The starting design is a 65-residue minibinder set against a low-complexity protein from Rhodospirillales, or possibly one domain of that protein. All the structures and binding effects described here are computed predictions rather than measurements.

The target sequence is MMPIQKLDHILKGHAKWLKGDRDGVRAILDHADLSGADLRERDLRSISLREADLSQADLRGANLTDCNLSGADLRGANLDRAVLQQADISHADLRGAFLEGADLDGADIWRSNLFSAVISPAKLHRVLGCVDPKTH

The starting binder is SLEKVLDKFGVSDEDKQLIISILNVGVKKYGSSKDDKRQILRQVLPVVLGKQLTVEQIEKIVSEV

Backbone model:
């Protein structure tokens, strides 16, 4: 897993970027090893995590609005209370992930693997029934 | 048909209607090709039936649709 001090440094730059500070740098963590990472309550809006390893990560309460998680490994990740509005979670591995408490409004879960995921049929119905964005 | 395949695996009428309802919504969003329906079912069937059927049984249903 990426050292916690390195991750914290990257996320501080990302927070500045979200505010529009000149010193801000958008976090691009594509392919990063974040397995088991503690990301609770973090502001991760618009972050890129394409094909990242987030297996067993704790994402409770994280703000992942507009993030790119396409192809990410989210096996066993805890997404309770996470905000994933408009997130790209297409092709992600969600086996065993905790999704029932997540806000998935507008999220793209096309071709994700939901085996053993903790999600109700009613919630899945809602995610699939939401119209937009049409990027398939 | 999907209903006949689900009957082979002992799926209740309630679960069949739930699966069909979710499939219809998914088809509207992602497309109605045979491959599209199979991909939607790979997501729907584990959520509805994952506590009563194995991974192998669910993939067999998908292959027979």
């Amino acid at each position: 897993m990426m050292p916690i001090q390195k991750l914290d440094h990257i996320l501080k730059g990302h927070a500045k970027w979200l505010k529009g500070d000149r010193d801000g740098v958008r976090a691009i963590l594509d392919h990063a090893d974040l397995s088991g990472a503690d990301l609770r309550e973090r502001d991760l809006r618009s972050i890129s995590l394409r094909e990242a390893d987030l297996s067993q990560a704790d994402l409770r309460g994280a703000n992942l609005t507009d993030c790119n998680l396409s192809g990410a490994d989210l096996r066993g990740a805890n997404l309770d209370r996470a905000v994933l509005q408009q997130a790209d979670i297409s092709h992600a591995d969600l086996r065993g992930a905790f999704l029932e408490g997540a806000d998935l409004d507008g999220a793209d879960i096309w071709r994700s693997n939901l085996f053993s995921a903790v999600i109700s049929p009613a919630k899945l119905h809602r995610v699939l029934g939401c119209v937009d964005p049409k990027t398939h | 048909s999907l209903e006949k395949v689900l009957d082979k695996f002992g799926v209740s009428d309630e679960d069949k209607q739930l699966i069909i309802s979710i499939l219809n919504v998914g088809v509207k969003k992602y497309g109605s090709s045979k491959d599209d329906k199979r991909q939607i079912l790979r997501q729907v069937l584990p959520v509805v039936l994952g506590k009563q059927l194995t991974v192998e049984q669910i993939e067999k249903i998908v292959s027979e649709v």

The binder's second helix lies along the target's helix, from P121 to L128. Its third helix reaches across to a target loop containing W110, R111, S112 and L114, and its fourth meets the target's F115. Each mutant is compared with the baseline, the best design so far.

What does D36M do in the binder's third helix? It is expected to hurt. The aspartate only grazes the target's W110, and with methionine the model cannot place the binder reliably. So faint a contact does little to explain the loss.

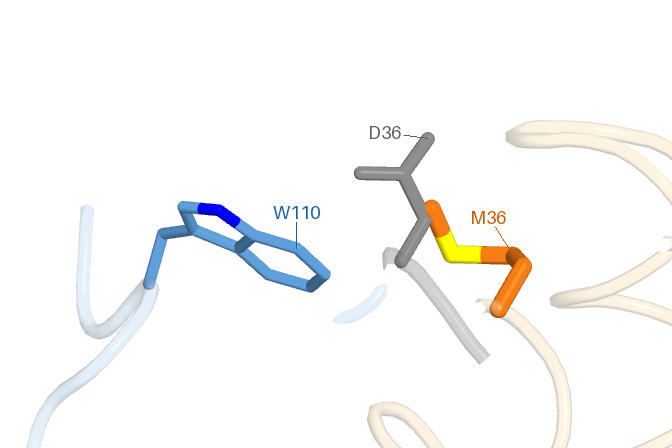
D36M beside the target's W110, with the old side chain gray, the new one orange and target residues blue. Here and below, any dashes link polar atoms that lie close in one sampled model; only those that persist from model to model count as bonds in the text.

What happens when I22N and I40L come together? Predicted binding is reduced. I22 rests on the target's P121 and H125, and I40 on W110, but the mutant's position is uncertain. A polar asparagine may suit that hydrophobic contact poorly, though either mutation could be responsible.

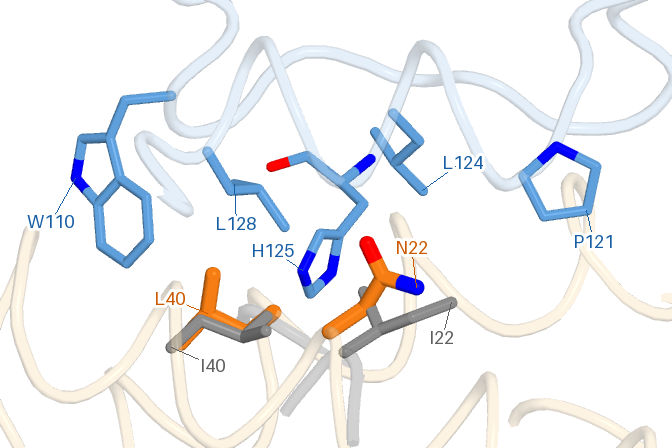
I22N and I40L with the target's W110, P121, H125 and L128.

How does D35I fare? It is a poorer predicted binder, with no dependable binding geometry. D35 forms a salt bridge with the target's R111. Isoleucine carries no charge, so losing that pairing is the likely cost.

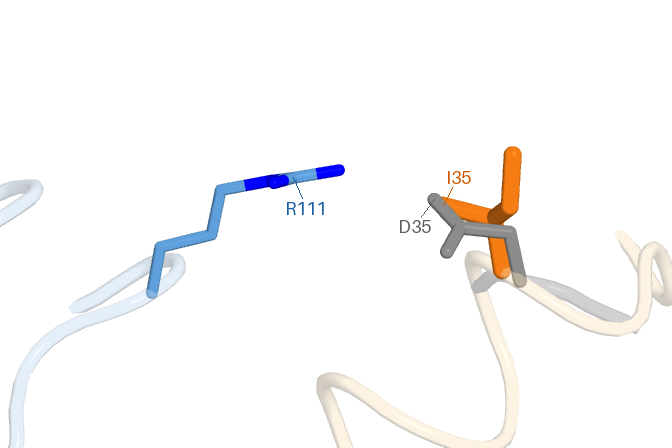
D35I near the target's R111, overlaid on the earlier design's pose.

What about L18I with I22F, both in the second helix? This mutant is less likely to bind, by the model. Both original residues touch the target's P121, and I22 also meets H125. No clear arrangement emerges afterward. Changed branching or the bulky ring could spoil the fit, but the pair does not tell us which.

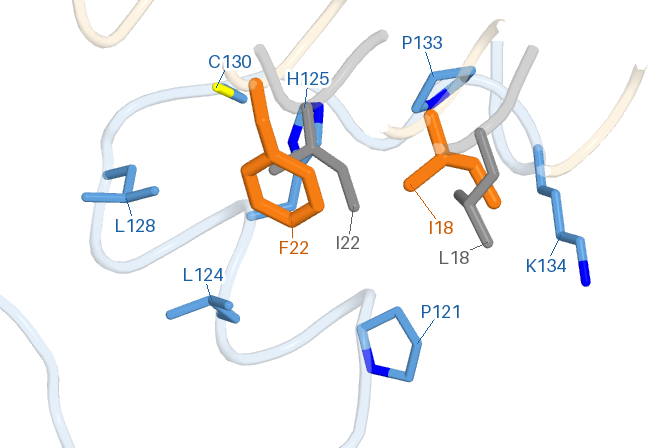
L18I and I22F near the target's P121, L124, H125 and L128.

What does V55Y do in the fourth helix? Predicted binding is improved. Like valine, tyrosine lies against the target's F115, and its ring plausibly offers a broader surface. Hydrogen bonds also appear elsewhere, from the binder's K29 to the backbone of the target's A107, and from Y30 to D108 and the backbone of I109. The whole binder may therefore sit a little differently. V55Y joins the baseline.

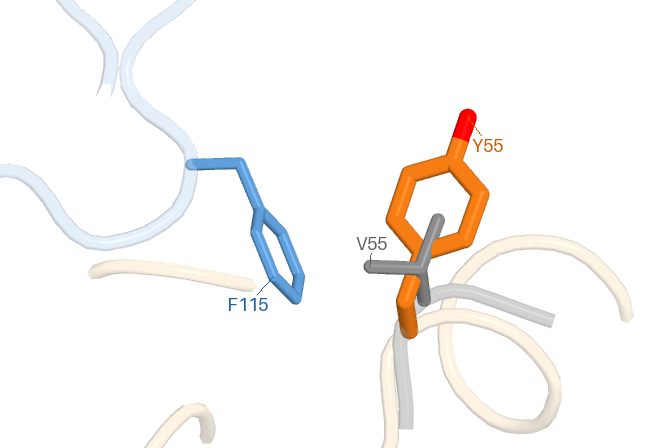
V55Y beside the target's F115.

With Y55 in place, what comes of K29L? It is predicted to be severely damaging, and the model no longer settles on a complex. K29 lies against the target's L128 and hydrogen-bonds to the backbone of A107 and V127. Leucine is shorter and has no side-chain donor, which probably accounts for the loss.

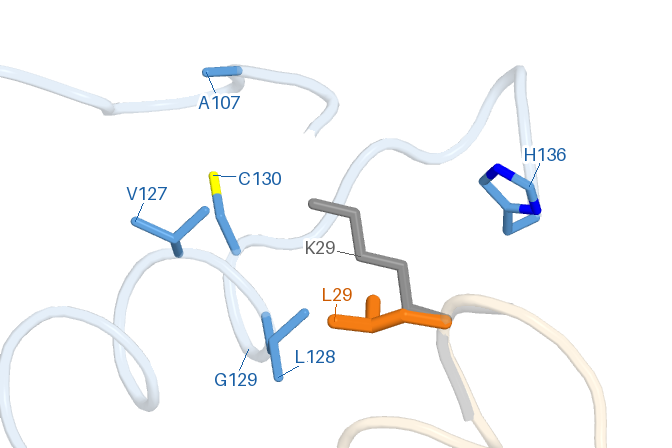
K29L near the target's A107, V127 and L128, overlaid on the earlier design's pose.

How does L18F do? It is a far poorer predicted binder. L18 nestles against the target's P121, whereas the phenylalanine mutant cannot be placed with confidence. Both side chains are hydrophobic, so the likelier problem is the size and shape of a rigid ring.

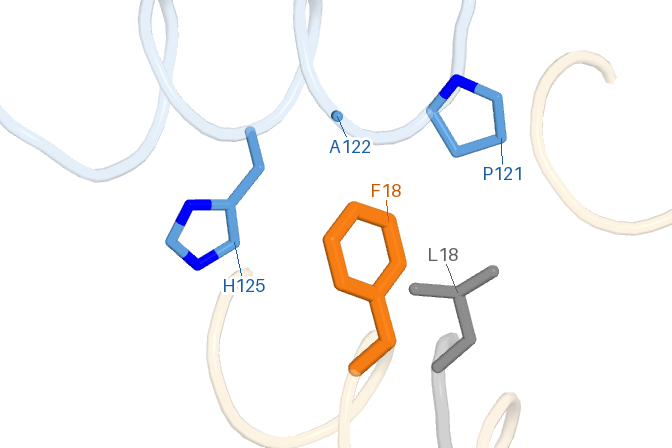
L18F near the target's P121, A122 and H125.

What is the effect of Q43D, in the third helix? Predicted binding is sharply reduced, leaving no trustworthy complex. Q43 hydrogen-bonds to the backbone of the target's I109 and S112 and to the S112 side chain, while touching L114. Aspartate is shorter, charged and unable to donate from its side chain, so it presumably cannot sustain this network.

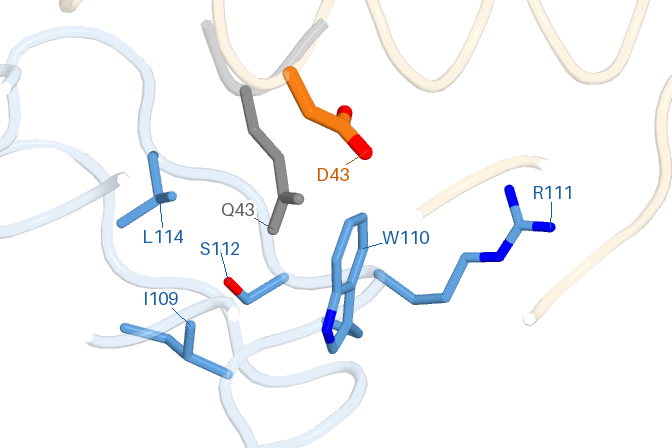
Q43D with the target's loop from I109 to L114.

What follows from Y30Q? It is expected to hurt greatly. Y30 hydrogen-bonds to the target's D108 and the backbone of I109 and W110, while its ring contacts W110, L128 and H136. The mutant's placement is unresolved. Glutamine can form hydrogen bonds too, but probably lacks the reach and flat surface to do both jobs.

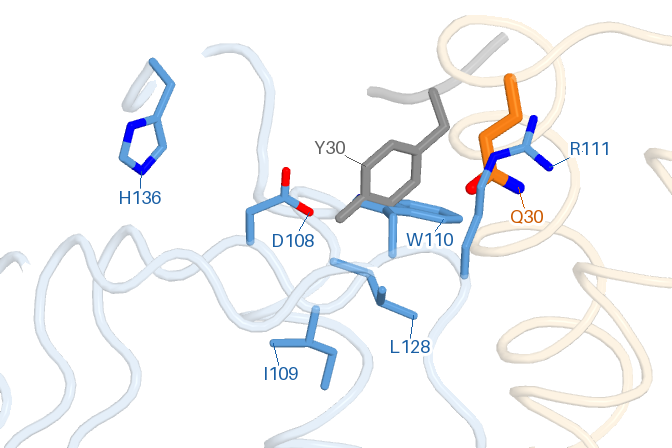
Y30Q among the target's D108, I109, W110, L128 and H136.

What does P46N change? Predicted binding is essentially unchanged. Asparagine keeps proline's contact with the target's F115 and adds L114, and the binder's D36 gains a salt bridge to R111. Meanwhile V25 loses touch with the target's G129, and K29 and Y30 lose their bonds to the A107 and I109 backbone. These shifts may roughly cancel, and the baseline keeps P46.

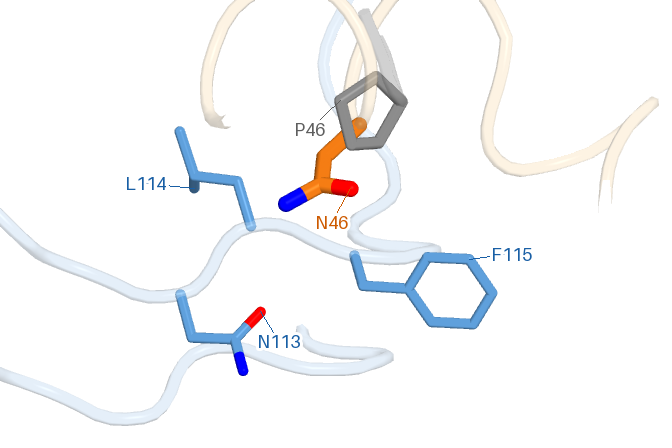
P46N beside the target's N113, L114 and F115.

How do L18M and D36Y fare as a pair? They make a poorer predicted binder, whose position is in doubt. In the baseline, L18 touches the target's P121 and D36 rests against W110. Other substitutions at each position have already been unfavorable, so the cost could come from either or both.

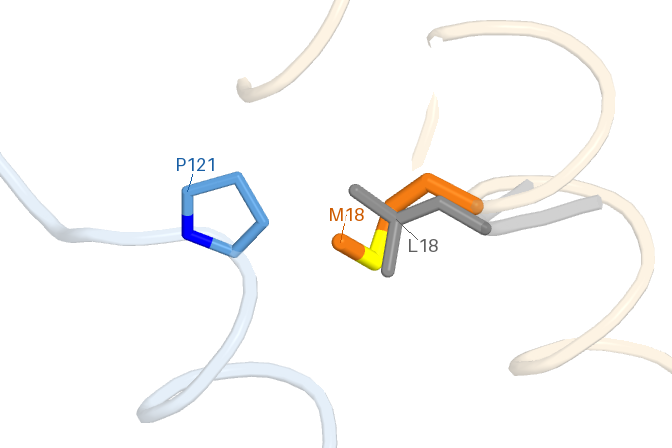
L18M near the target's P121.

What about L18Y alone? By the model, it is much less likely to bind. Leucine's contact with the target's P121 gives way to an uncertain arrangement. Tyrosine behaves like phenylalanine here, strengthening the inference that an aromatic ring fits poorly.

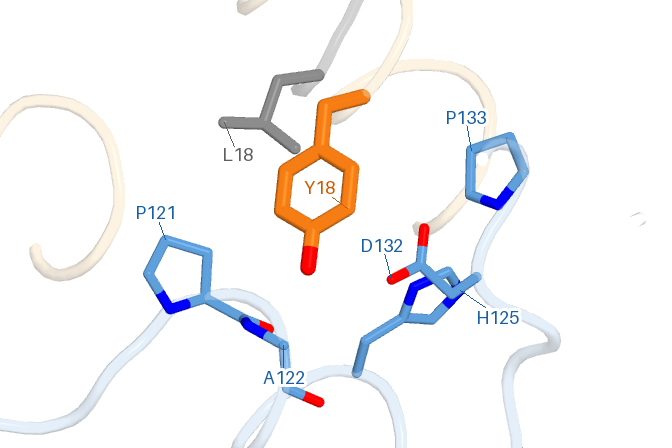
L18Y near the target's P121, A122 and H125.

What does I58P do in the fourth helix? It is predicted to be highly damaging. I58 leans on the target's F115, and the mutant has no convincing position on the target. Proline lacks the backbone hydrogen that a helix needs for its internal bonding, so it may distort this helix as well as weaken the contact.

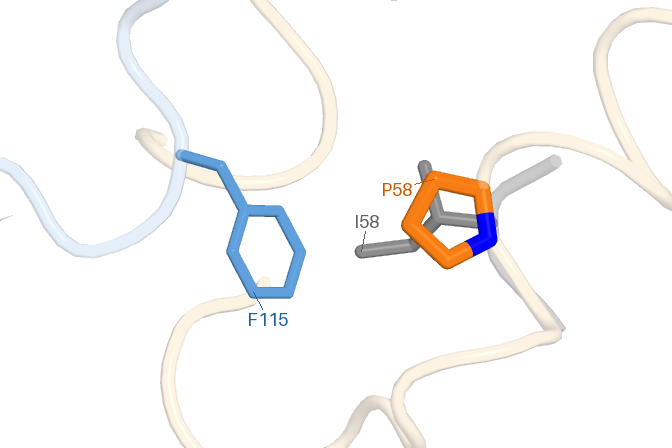
I58P near the target's F115, overlaid on the earlier design's pose.

And if L18Y is combined with Y30H? Predicted binding falls steeply, with no reliable placement. The original residues provide a contact with the target's P121 and the network around D108 and W110. Histidine is shorter than tyrosine, but L18Y already does heavy damage alone, so we cannot judge Y30H separately.

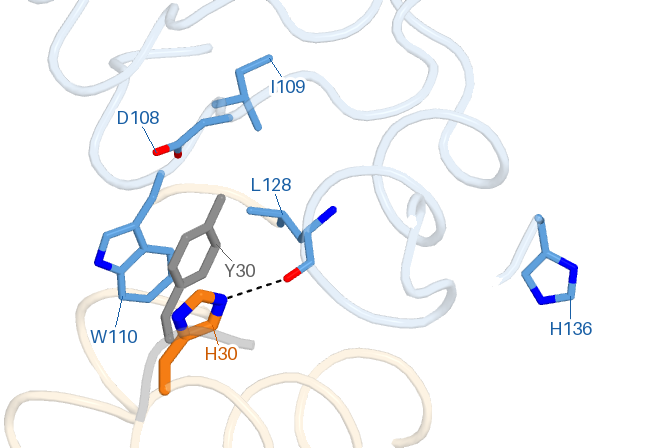
Y30H among the target's D108, I109, W110, L128 and H136.

What comes of I22L with V25A, in the second helix? The mutant is a far better predicted binder. In the baseline, I22 touches the target's P121, L124 and H125, while V25 touches H125, L128 and G129. Leucine keeps L124 and H125, alanine keeps only L128, and the binder's V44 loses its contact with L124. Added contacts therefore cannot explain the gain. Leucine and alanine both favor helices more than the residues they replace, and may also relieve crowding, but neither can be credited alone. Both join the baseline.

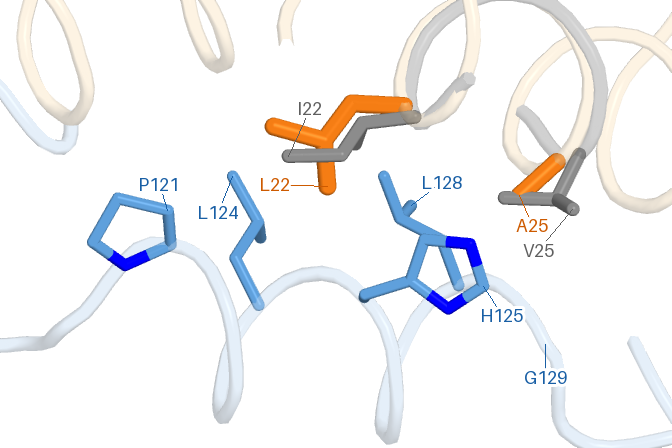
I22L and V25A along the target's P121, L124, H125, L128 and G129.

How does V48E fare in the third helix? It is expected to hurt badly. V48 sits against the target's P121, and with glutamate the modelled complex becomes unreliable. Proline's nonpolar ring offers no partner for a negative charge, so placing one here is probably costly.

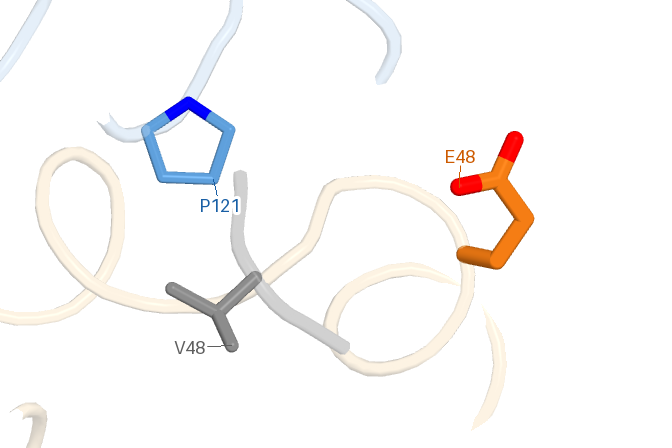
V48E near the target's P121, overlaid on the earlier design's pose.

What about K29R? It is predicted to be advantageous. Arginine preserves lysine's hydrogen bonds to the backbone of the target's A107 and V127 and its contact with L128, and also reaches P133. Taken with K29L, this suggests that the position suits a long, positively charged hydrogen-bond donor. K29R is carried forward.

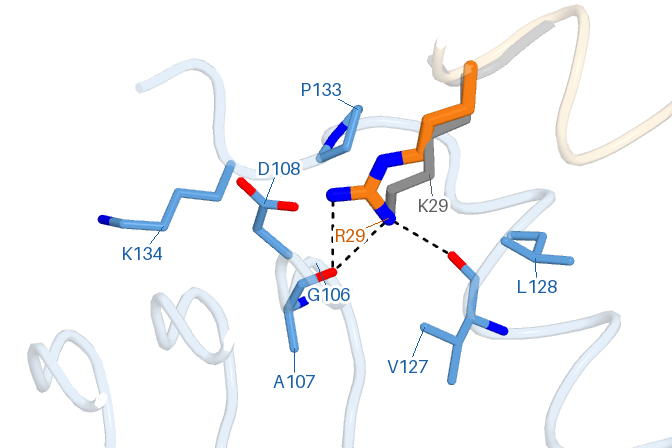
K29R among the target's A107, V127, L128 and P133.

The best design overall carries I22L, V25A, K29R and V55Y. It is a far better predicted binder than the starting design, and its interface is modelled with confidence.

Its sequence is SLEKVLDKFGVSDEDKQLIISLLNAGVKRYGSSKDDKRQILRQVLPVVLGKQLTYEQIEKIVSEV

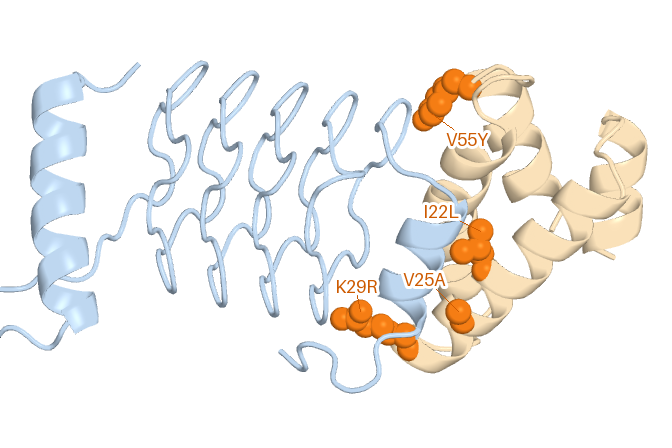
The final complex, with the target pale blue, the binder pale orange and the side chains that differ from the start as orange spheres.

Along the target's helix, the predictions favor nonpolar side chains of modest size: the binder's L18 and V48 against P121, and L22 paired with a small A25 against L124, H125 and L128. The binder's V47 and S21 also meet this helix, though neither is varied here. At the target's loop, the predictions favor precise polar contacts, with arginine at binder position 29, tyrosine at 30 and glutamine at 43 bonding to exposed backbone, and D35 pairing with R111. Against the target's F115 they favor Y55 and I58, while position 46 accepts proline or asparagine.

The predictions argue against aromatic rings at binder position 18, a negative charge at 43 or 48, proline at 58, and hydrophobic replacements for D35 or D36. They also discourage shortening the hydrogen-bonding side chains at 29, 30 and 43, whose reach appears to anchor the binder to the target's backbone.